Q: The target is a DUF4844 domain-containing protein from Bacteroidota.

Target sequence: MKTISILYFVLFNLSIFSCAQEKTINKDSQKMFTEFTQKDKFNKDESLFYPGLEDKNIQSNLTKEINKLAKTFESIQSSKNPSSDFYLKAIESSLKTIEKYDLDTENRTRVANYIEELMDIVELESSNGLLNNYVYGFDPTKK

Starting minibinder: MDLKEVAERVKEIAKRLGVPVTIVIHEDGYITVEAEGAGAITIKTEDIKGSSPEEQSEEGVEKRAEAFLKKVEEMLKKAQ

Structure prediction before any mutation:
């Protein structure tokens, strides 16, 4: 009787821990994400006539938010059933966080371009208007 | 607080809410929490630890960790 009760307790406790799982990133795009997160962002770029972000605290915080989005994209891509809705929700959440910096149009466009690089890595063809609305306040590709 | 400690706190929240999660520990000090249907959220452990001696106090570290865990809990409640 006591032996059966102990076995039942062990089996019951093992099943309780199934609510969370850990996984490792597959290696298919890991190099591209690593290079993206290691790249300095919002620096002056004379080839594009971009002067860079003047406020270094904003530059650092934007870079952190974009790099967190990159890691989220990498994680979603490694899931068994990655969906565009997962990526789009992640983009929307990041943009909502970034809105507090009240960037001008040139810098909002830089943010959107970095996010488009992430979309290219995971082959997400459309942000469903999220990026255009962020940059312009509306989607100029719609009526 | 390190990545394993954050992951364990996330598991406790998921168990309490009855919401399945996937926890991804990245090699470069990031951790992502995924919940199907609710989304995914990522944090870098250095942002919890802080960069200056003033930020690295035990109270400051715990406060930033709790802020992240609160965001995780809010996301998981959407999956219920």
């Amino acid at each position: 009787m006591k032996t059966i009760s102990i076995l039942y307790f062990v089996l019951f406790n093992l099943s309780i821990f199934s609510c969370a799982q850990e996984k490792t990133i597959n290696k298919d795009s890991q190099k591209m994400f690593t290079e993206f997160t290691q790249k300095d962002k919002f620096n002056k770029d004379e080839s594009l006539f971009y002067p860079g972000l003047e406020d270094k605290n904003i530059q650092s915080n934007l870079t952190k938010e974009i790099n967190k989005l990159a890691k989220t994209f990498e994680s979603i891509q490694s899931s068994k059933n990655p969906s565009s809705d997962f990526y789009l929700k992640a983009i929307e959440s990041s943009l909502k966080t970034i809105e507090k910096y009240d960037l001008d149009t040139e810098n909002r466009t830089r943010v959107a371009n970095y996010i488009e690089e992430l979309m290219d890595i995971v082959e997400l063809e459309s942000s469903n208007g999220l990026l255009n609305n962020y940059v312009y306040g509306f989607d100029p590709t719609k009526k | 607080m390190d990545l394993k400690e954050v992951a364990e706190r996330v598991k406790e929240i998921a168990k309490r809410l009855g919401v399945p999660v996937t926890i991804v520990i990245h090699e470069d000090g990031y951790i992502t929490v995924e919940a199907e249907g609710a989304g995914a959220i990522t944090i870098k452990t250095e942002d919890i630890k802080g960069s200056s001696p003033e930020e690295q106090s035990e109270e400051g570290v715990e406060k930033r960790a709790e802020a992240f865990l609160k965001k995780v809990e809010e996301m998981l409640k959407k999956a219920q």

A: All structures and binding effects here are computed, not measured.

Q: Binder K11, in the first helix, rests against target A20 and forms a salt bridge with target E22. Does K11R cost us anything in binding?

A: Yes, predicted binding drops, so the starting design remains the parent. The variant has no reliable placement on the target. Arginine keeps the positive charge, and the contacts don't explain why it does worse.

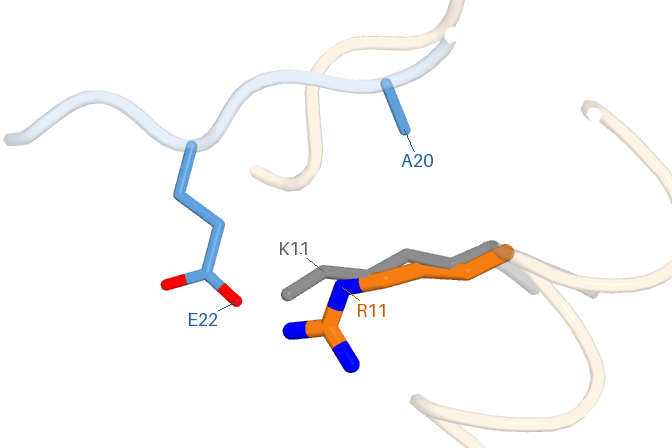
K11R is overlaid on the parent's pose near target A20 and E22, with the old side chain gray, the new one orange and target residues blue. Here and below, any dashes link polar atoms that lie close in one sampled model; the text follows the consensus of the predictions, so the two can differ.

Q: Binder E34, on the second strand, pairs with target K23 and hydrogen-bonds to target S75. What is your verdict on E34L: a help, a hindrance, or neither?

A: A predicted help, and this becomes the parent. Leucine lies against target S75 and F86, suggesting that this patch suits a nonpolar side chain. The binder also shifts, and its K11 loses contact with target A20 and E22.

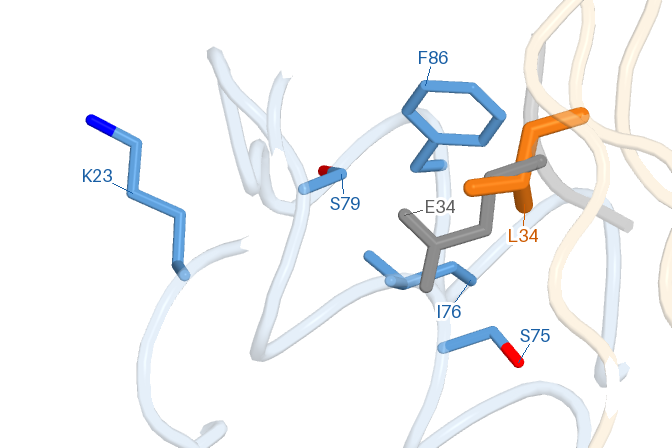
E34L is shown with target K23, S75, I76, S79 and F86.

Q: Binder I23, on the first strand, has no consistent target contact in this parent. With I23E, would binding get stronger?

A: No, it is predicted to weaken sharply, and no dependable pose emerges. Lost contacts can't account for that, though a charge here might disturb the binder's own hydrophobic packing.

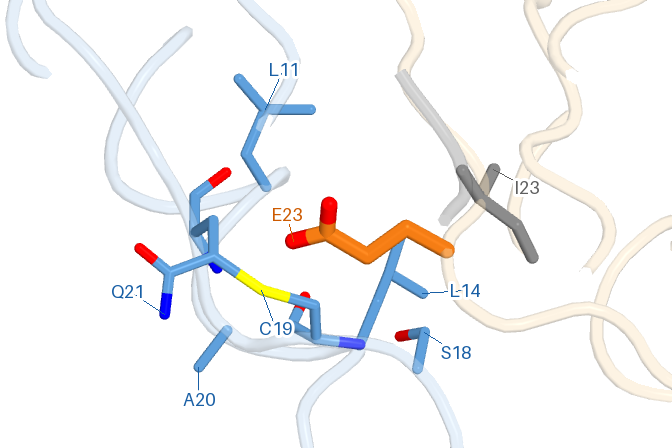
I23E is overlaid on the parent's pose near target L11, L14 and S18 through Q21.

Q: Binder D47, in the second helix, forms a salt bridge with target K64. Categorise D47L: affinity-enhancing, affinity-reducing, or affinity-neutral.

A: Strongly affinity-reducing in the prediction, with the binder's position left uncertain. Leucine cannot pair with lysine's charge, so losing the salt bridge is a likely cause.

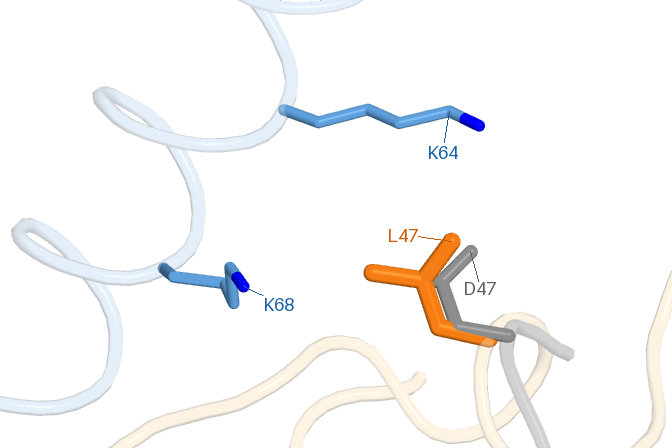
D47L is overlaid on the parent's pose beside target K64 and K68.

Q: Binder L34 touches target S75 and F86, while binder E36, in a loop, hydrogen-bonds to target N81. State how L34I+E36L alters the interaction.

A: The modelled interaction is greatly diminished, with no trustworthy pose. Isoleucine branches closer to the backbone and may fit poorly, while leucine cannot make glutamate's hydrogen bond. Either replacement could be responsible.

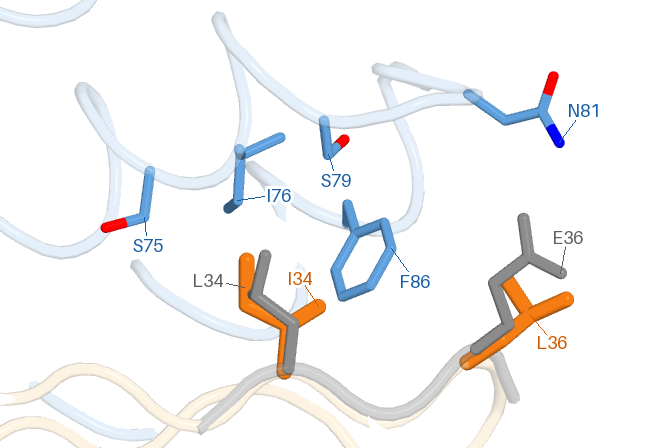
L34I+E36L is overlaid on the parent's pose with target S75, I76, S79, N81 and F86.

Q: Binder V24, on the first strand, sits against target S75, and binder D47 pairs with target K64. Can you tell me whether V24S+D47Y damages the interface?

A: Yes, predicted binding suffers badly, and the binder cannot be placed reliably. As with D47L, the charge that paired with lysine is gone, but lost valine packing could also contribute.

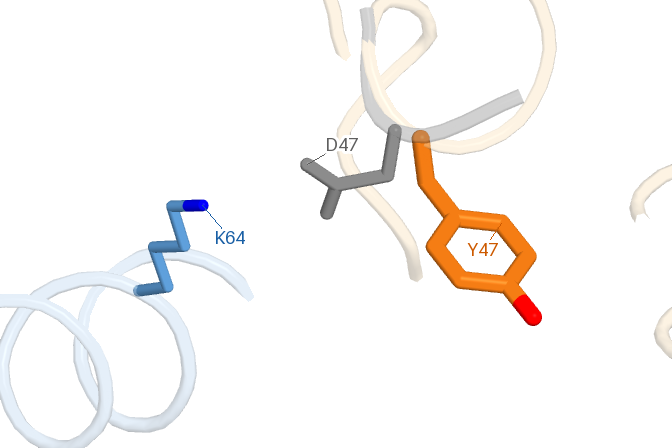
D47Y is overlaid on the parent's pose beside target K64.

Q: Binder I25, on the first strand, makes no lasting contact with the target. Does I25M cost us any binding?

A: No cost; predicted binding holds about level, and the parent is kept. Methionine finds no steady partner either, which may be why it is tolerated. The pose shifts, separating binder H26 from target E74.

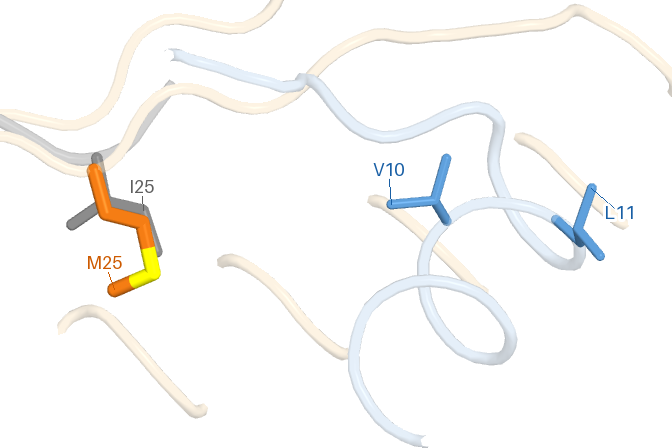
I25M is shown with target V10 and L11.

Q: Back to binder L34, against target S75 and F86. Is L34P a help, a hindrance, or neither?

A: A major hindrance, by the prediction, leaving no clear pose. Proline lacks leucine's reach and has no backbone amide hydrogen, so it probably both removes packing and distorts the strand.

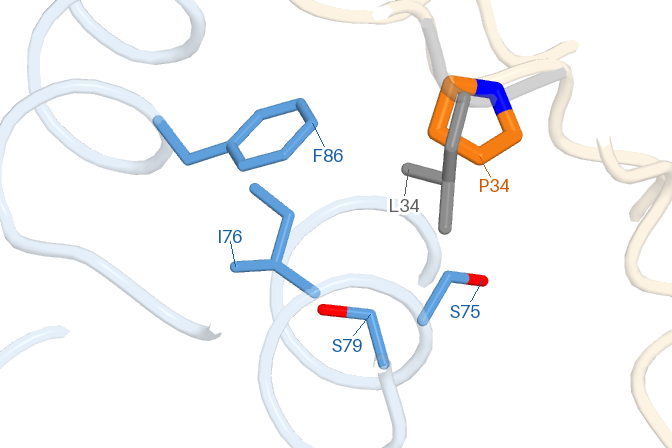
L34P is overlaid on the parent's pose with target S75, I76, S79 and F86.

Q: Binder T42, on the third strand, touches target K68 and hydrogen-bonds to target T72. If the binder carried T42F, would binding get stronger?

A: No, it is expected to be far weaker, and the pose is uncertain. Phenylalanine lacks the hydroxyl for that bond, and its ring may be too bulky to lie against the target helix.

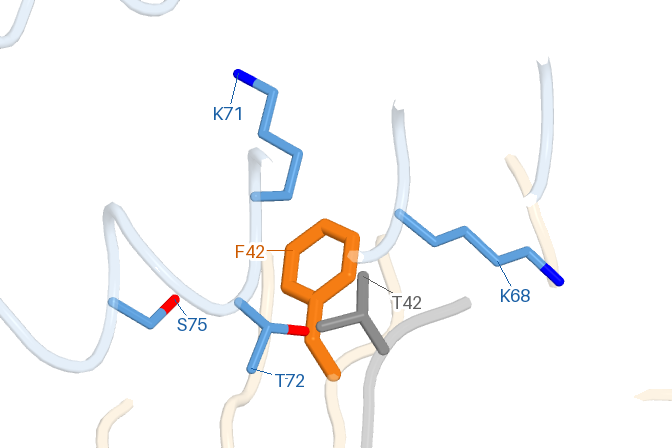
T42F is shown with target K68, K71, T72 and S75.

Q: Binder K15, in the first helix, has no steady target partner, and binder K44, on the third strand, only grazes target K68. How would you categorise K15E+K44L for affinity?

A: Affinity-enhancing, as computed, and both replacements join the parent. Neither new residue holds a consistent contact, but the pose shifts: binder L34 and A40 gain packing on target I76, while binder H26 leaves target E74. Less positive charge may ease the approach to a lysine-rich surface, though neither replacement can be credited alone.

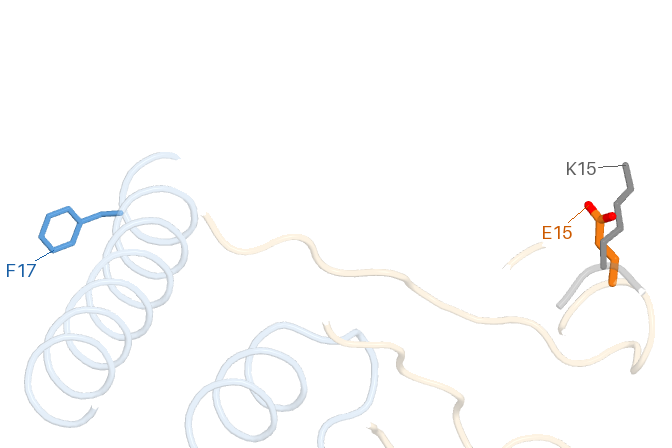
K15E is shown with target F17.

Q: Binder L34 now nestles against target S75, I76 and F86. State how L34Y alters the interaction.

A: The predicted interaction is greatly diminished, with no convincing placement. Tyrosine's rigid ring and polar tip may not fit the space that leucine fills.

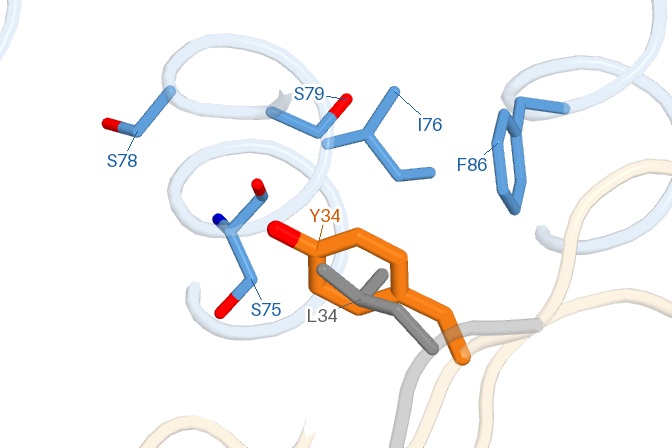
L34Y is overlaid on the parent's pose with target S75, I76, S78, S79 and F86.

Q: Would replacing that same leucine with glutamate, L34E, damage the interface?

A: Yes, modelled binding suffers heavily. Glutamate only brushes target S75, I76 and S79. In the shifted pose, binder E36 loses its packing on target N81, as does binder A40 on target F86. A carboxylate is costly to strip of water and probably suits this nonpolar patch poorly.

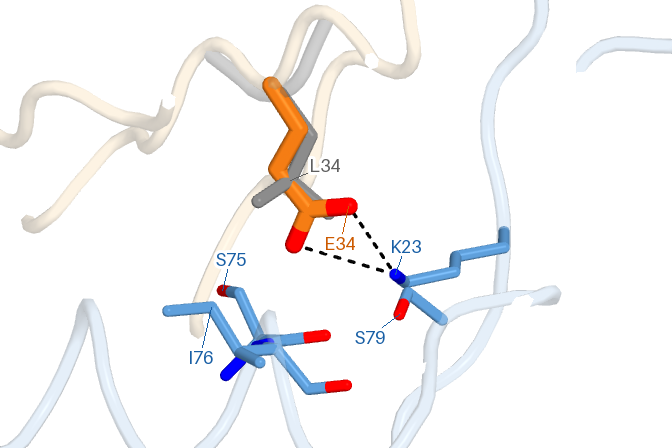
L34E is shown with target K23, S75, I76 and S79, with the parent overlaid on the new pose.

Q: Binder A40, on the third strand, touches target I76 and F86. Does A40I cost us anything in binding?

A: Yes, some predicted binding is lost. Isoleucine reaches target T72, I76 and A90, but the binder moves: its L34 leaves target S75, and its E36 loses both packing and a hydrogen bond with target N81. The extra bulk seems to gain contacts at its neighbours' expense.

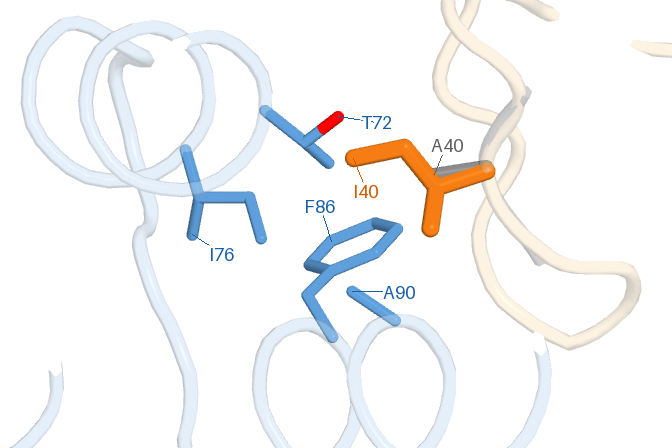
A40I is shown with target T72, I76, F86 and A90, with the parent overlaid on the new pose.

Q: Binder Y30, on the second strand, lies across target N67, K68 and K71. What is your verdict on Y30D?

A: A large predicted hindrance, with no settled pose. An acid near lysines might look attractive, but short aspartate probably cannot replace the broad surface that a ring offers their long side chains.

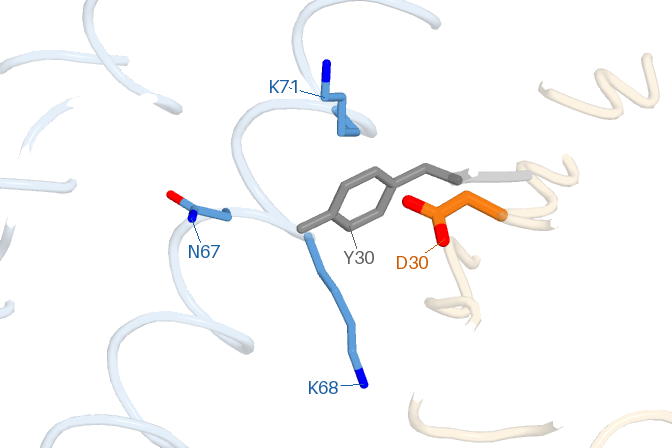
Y30D is overlaid on the parent's pose with target N67, K68 and K71.

Q: Binder H26, on the first strand, leans on target K71 and hydrogen-bonds to target S75. Would H26S make binding stronger?

A: No, it is predicted to weaken instead. Serine scarcely reaches target K71, and the bond to target S75 is gone, probably because the side chain is too short. The pose shifts, and binder E36 and A40 lose packing on target N81 and F86, respectively.

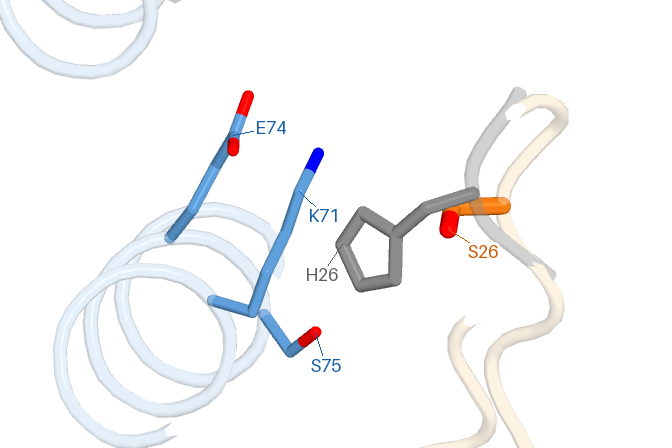
H26S is shown with target K71, E74 and S75.

Q: Take that histidine again, with its contacts to target K71 and S75. Categorise H26D: affinity-enhancing, affinity-reducing, or affinity-neutral.

A: Affinity-reducing, in the prediction. Aspartate forms a salt bridge with target K71, but the bond to target S75 disappears, and a shift takes binder L34 off target I76. The new charge pair apparently doesn't make up for histidine's reach and fit.

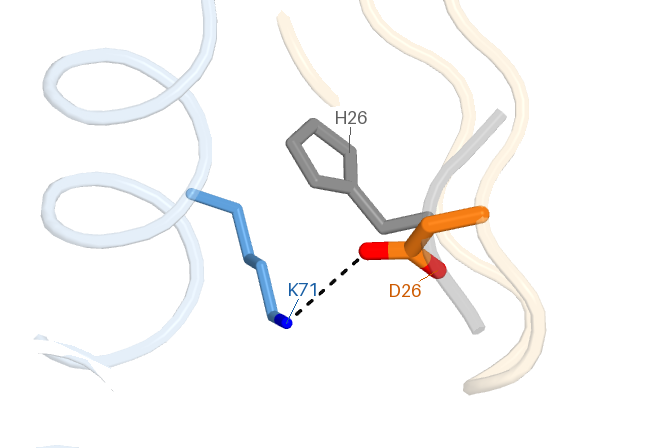
H26D is shown with target K71, with the parent overlaid on the new pose.

Q: Binder L34 contacts target S75, I76 and F86, whereas binder A65, in the third helix, has no regular target contact. State how L34E+A65V alters the interaction.

A: The computed interaction is greatly diminished. Glutamate rests on target S79, and valine finds no steady partner. As the pose shifts, target S75 loses packing from binder V24 and a hydrogen bond from binder T32, and binder E36 stops packing against target N81. L34E alone also does far worse, so it is the likely cause.

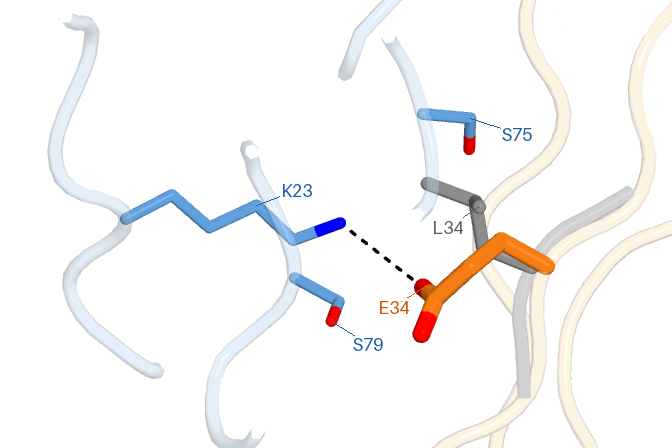
L34E is shown with target K23, S75 and S79, with the parent overlaid on the new pose.

Q: Binder T22, on the first strand, has no persistent target contact in this parent. Can you tell me whether T22E damages the interface?

A: No, predicted binding benefits greatly, and the replacement is kept. Glutamate lies against target loop residues S79 and K80 and hydrogen-bonds to the backbone of K80, probably because it reaches farther than threonine. Binder Y30 gains a hydrogen bond to target E74, and binder L44 settles against target K68 and K71. In exchange, target K71 loses binder H26's packing and binder D28's salt bridge, and binder Y30 leaves target K68.

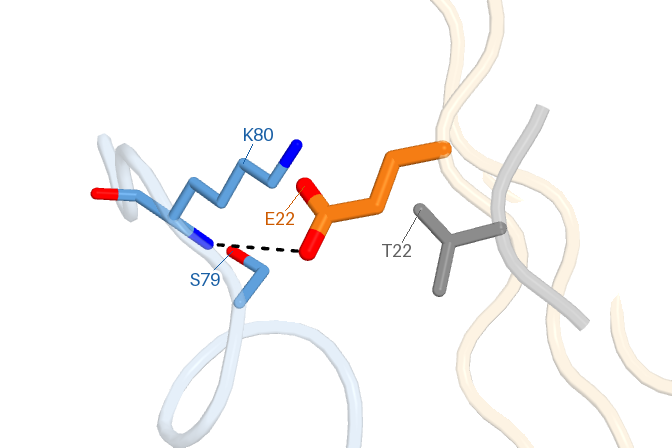
T22E is shown with target S79 and K80.

Q: Which design comes out best overall?

A: The one carrying K15E+T22E+E34L+K44L. It is predicted to bind far better than the start, and its interface is modelled with confidence.

Its sequence: MDLKEVAERVKEIAERLGVPVEIVIHEDGYITVLAEGAGAITILTEDIKGSSPEEQSEEGVEKRAEAFLKKVEEMLKKAQ

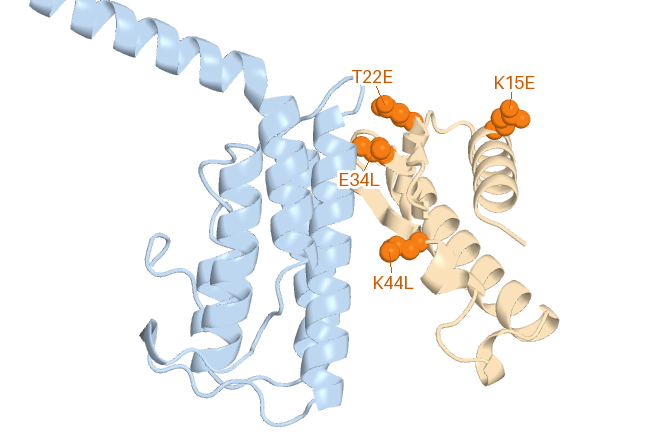
The whole final complex shows the target in pale blue, the binder in pale orange and the side chains that differ from the start as orange spheres.

Q: So what does this target want from a binder?

A: The predictions favor a sheet laid along the target helix bearing K68 to I76. The clearest preferences are leucine at binder position 34, against target I76 and F86, and glutamate at position 22, reaching the backbone of target K80. Small alanine suits position 40, beside target I76.

Along the helix, they favor hydrogen bonding combined with close packing. Binder H26 and T32 bond to target S75, with binder V24 packed alongside, and binder T42 bonds to target T72. The ring of binder Y30 covers target K71, while binder L44 lies against target K68 and K71, though its separate benefit is unknown. An acid is preferred at binder position 47, pairing with target K64 in earlier designs and K68 in the best.

They disfavor glutamate, proline or tyrosine at binder position 34, added bulk at 40 or 42, and short side chains at 26 or 30, even an acid next to a lysine. Binder I23 and K11 are also better left alone than changed to glutamate and arginine, respectively, although neither belongs to the final predicted interface.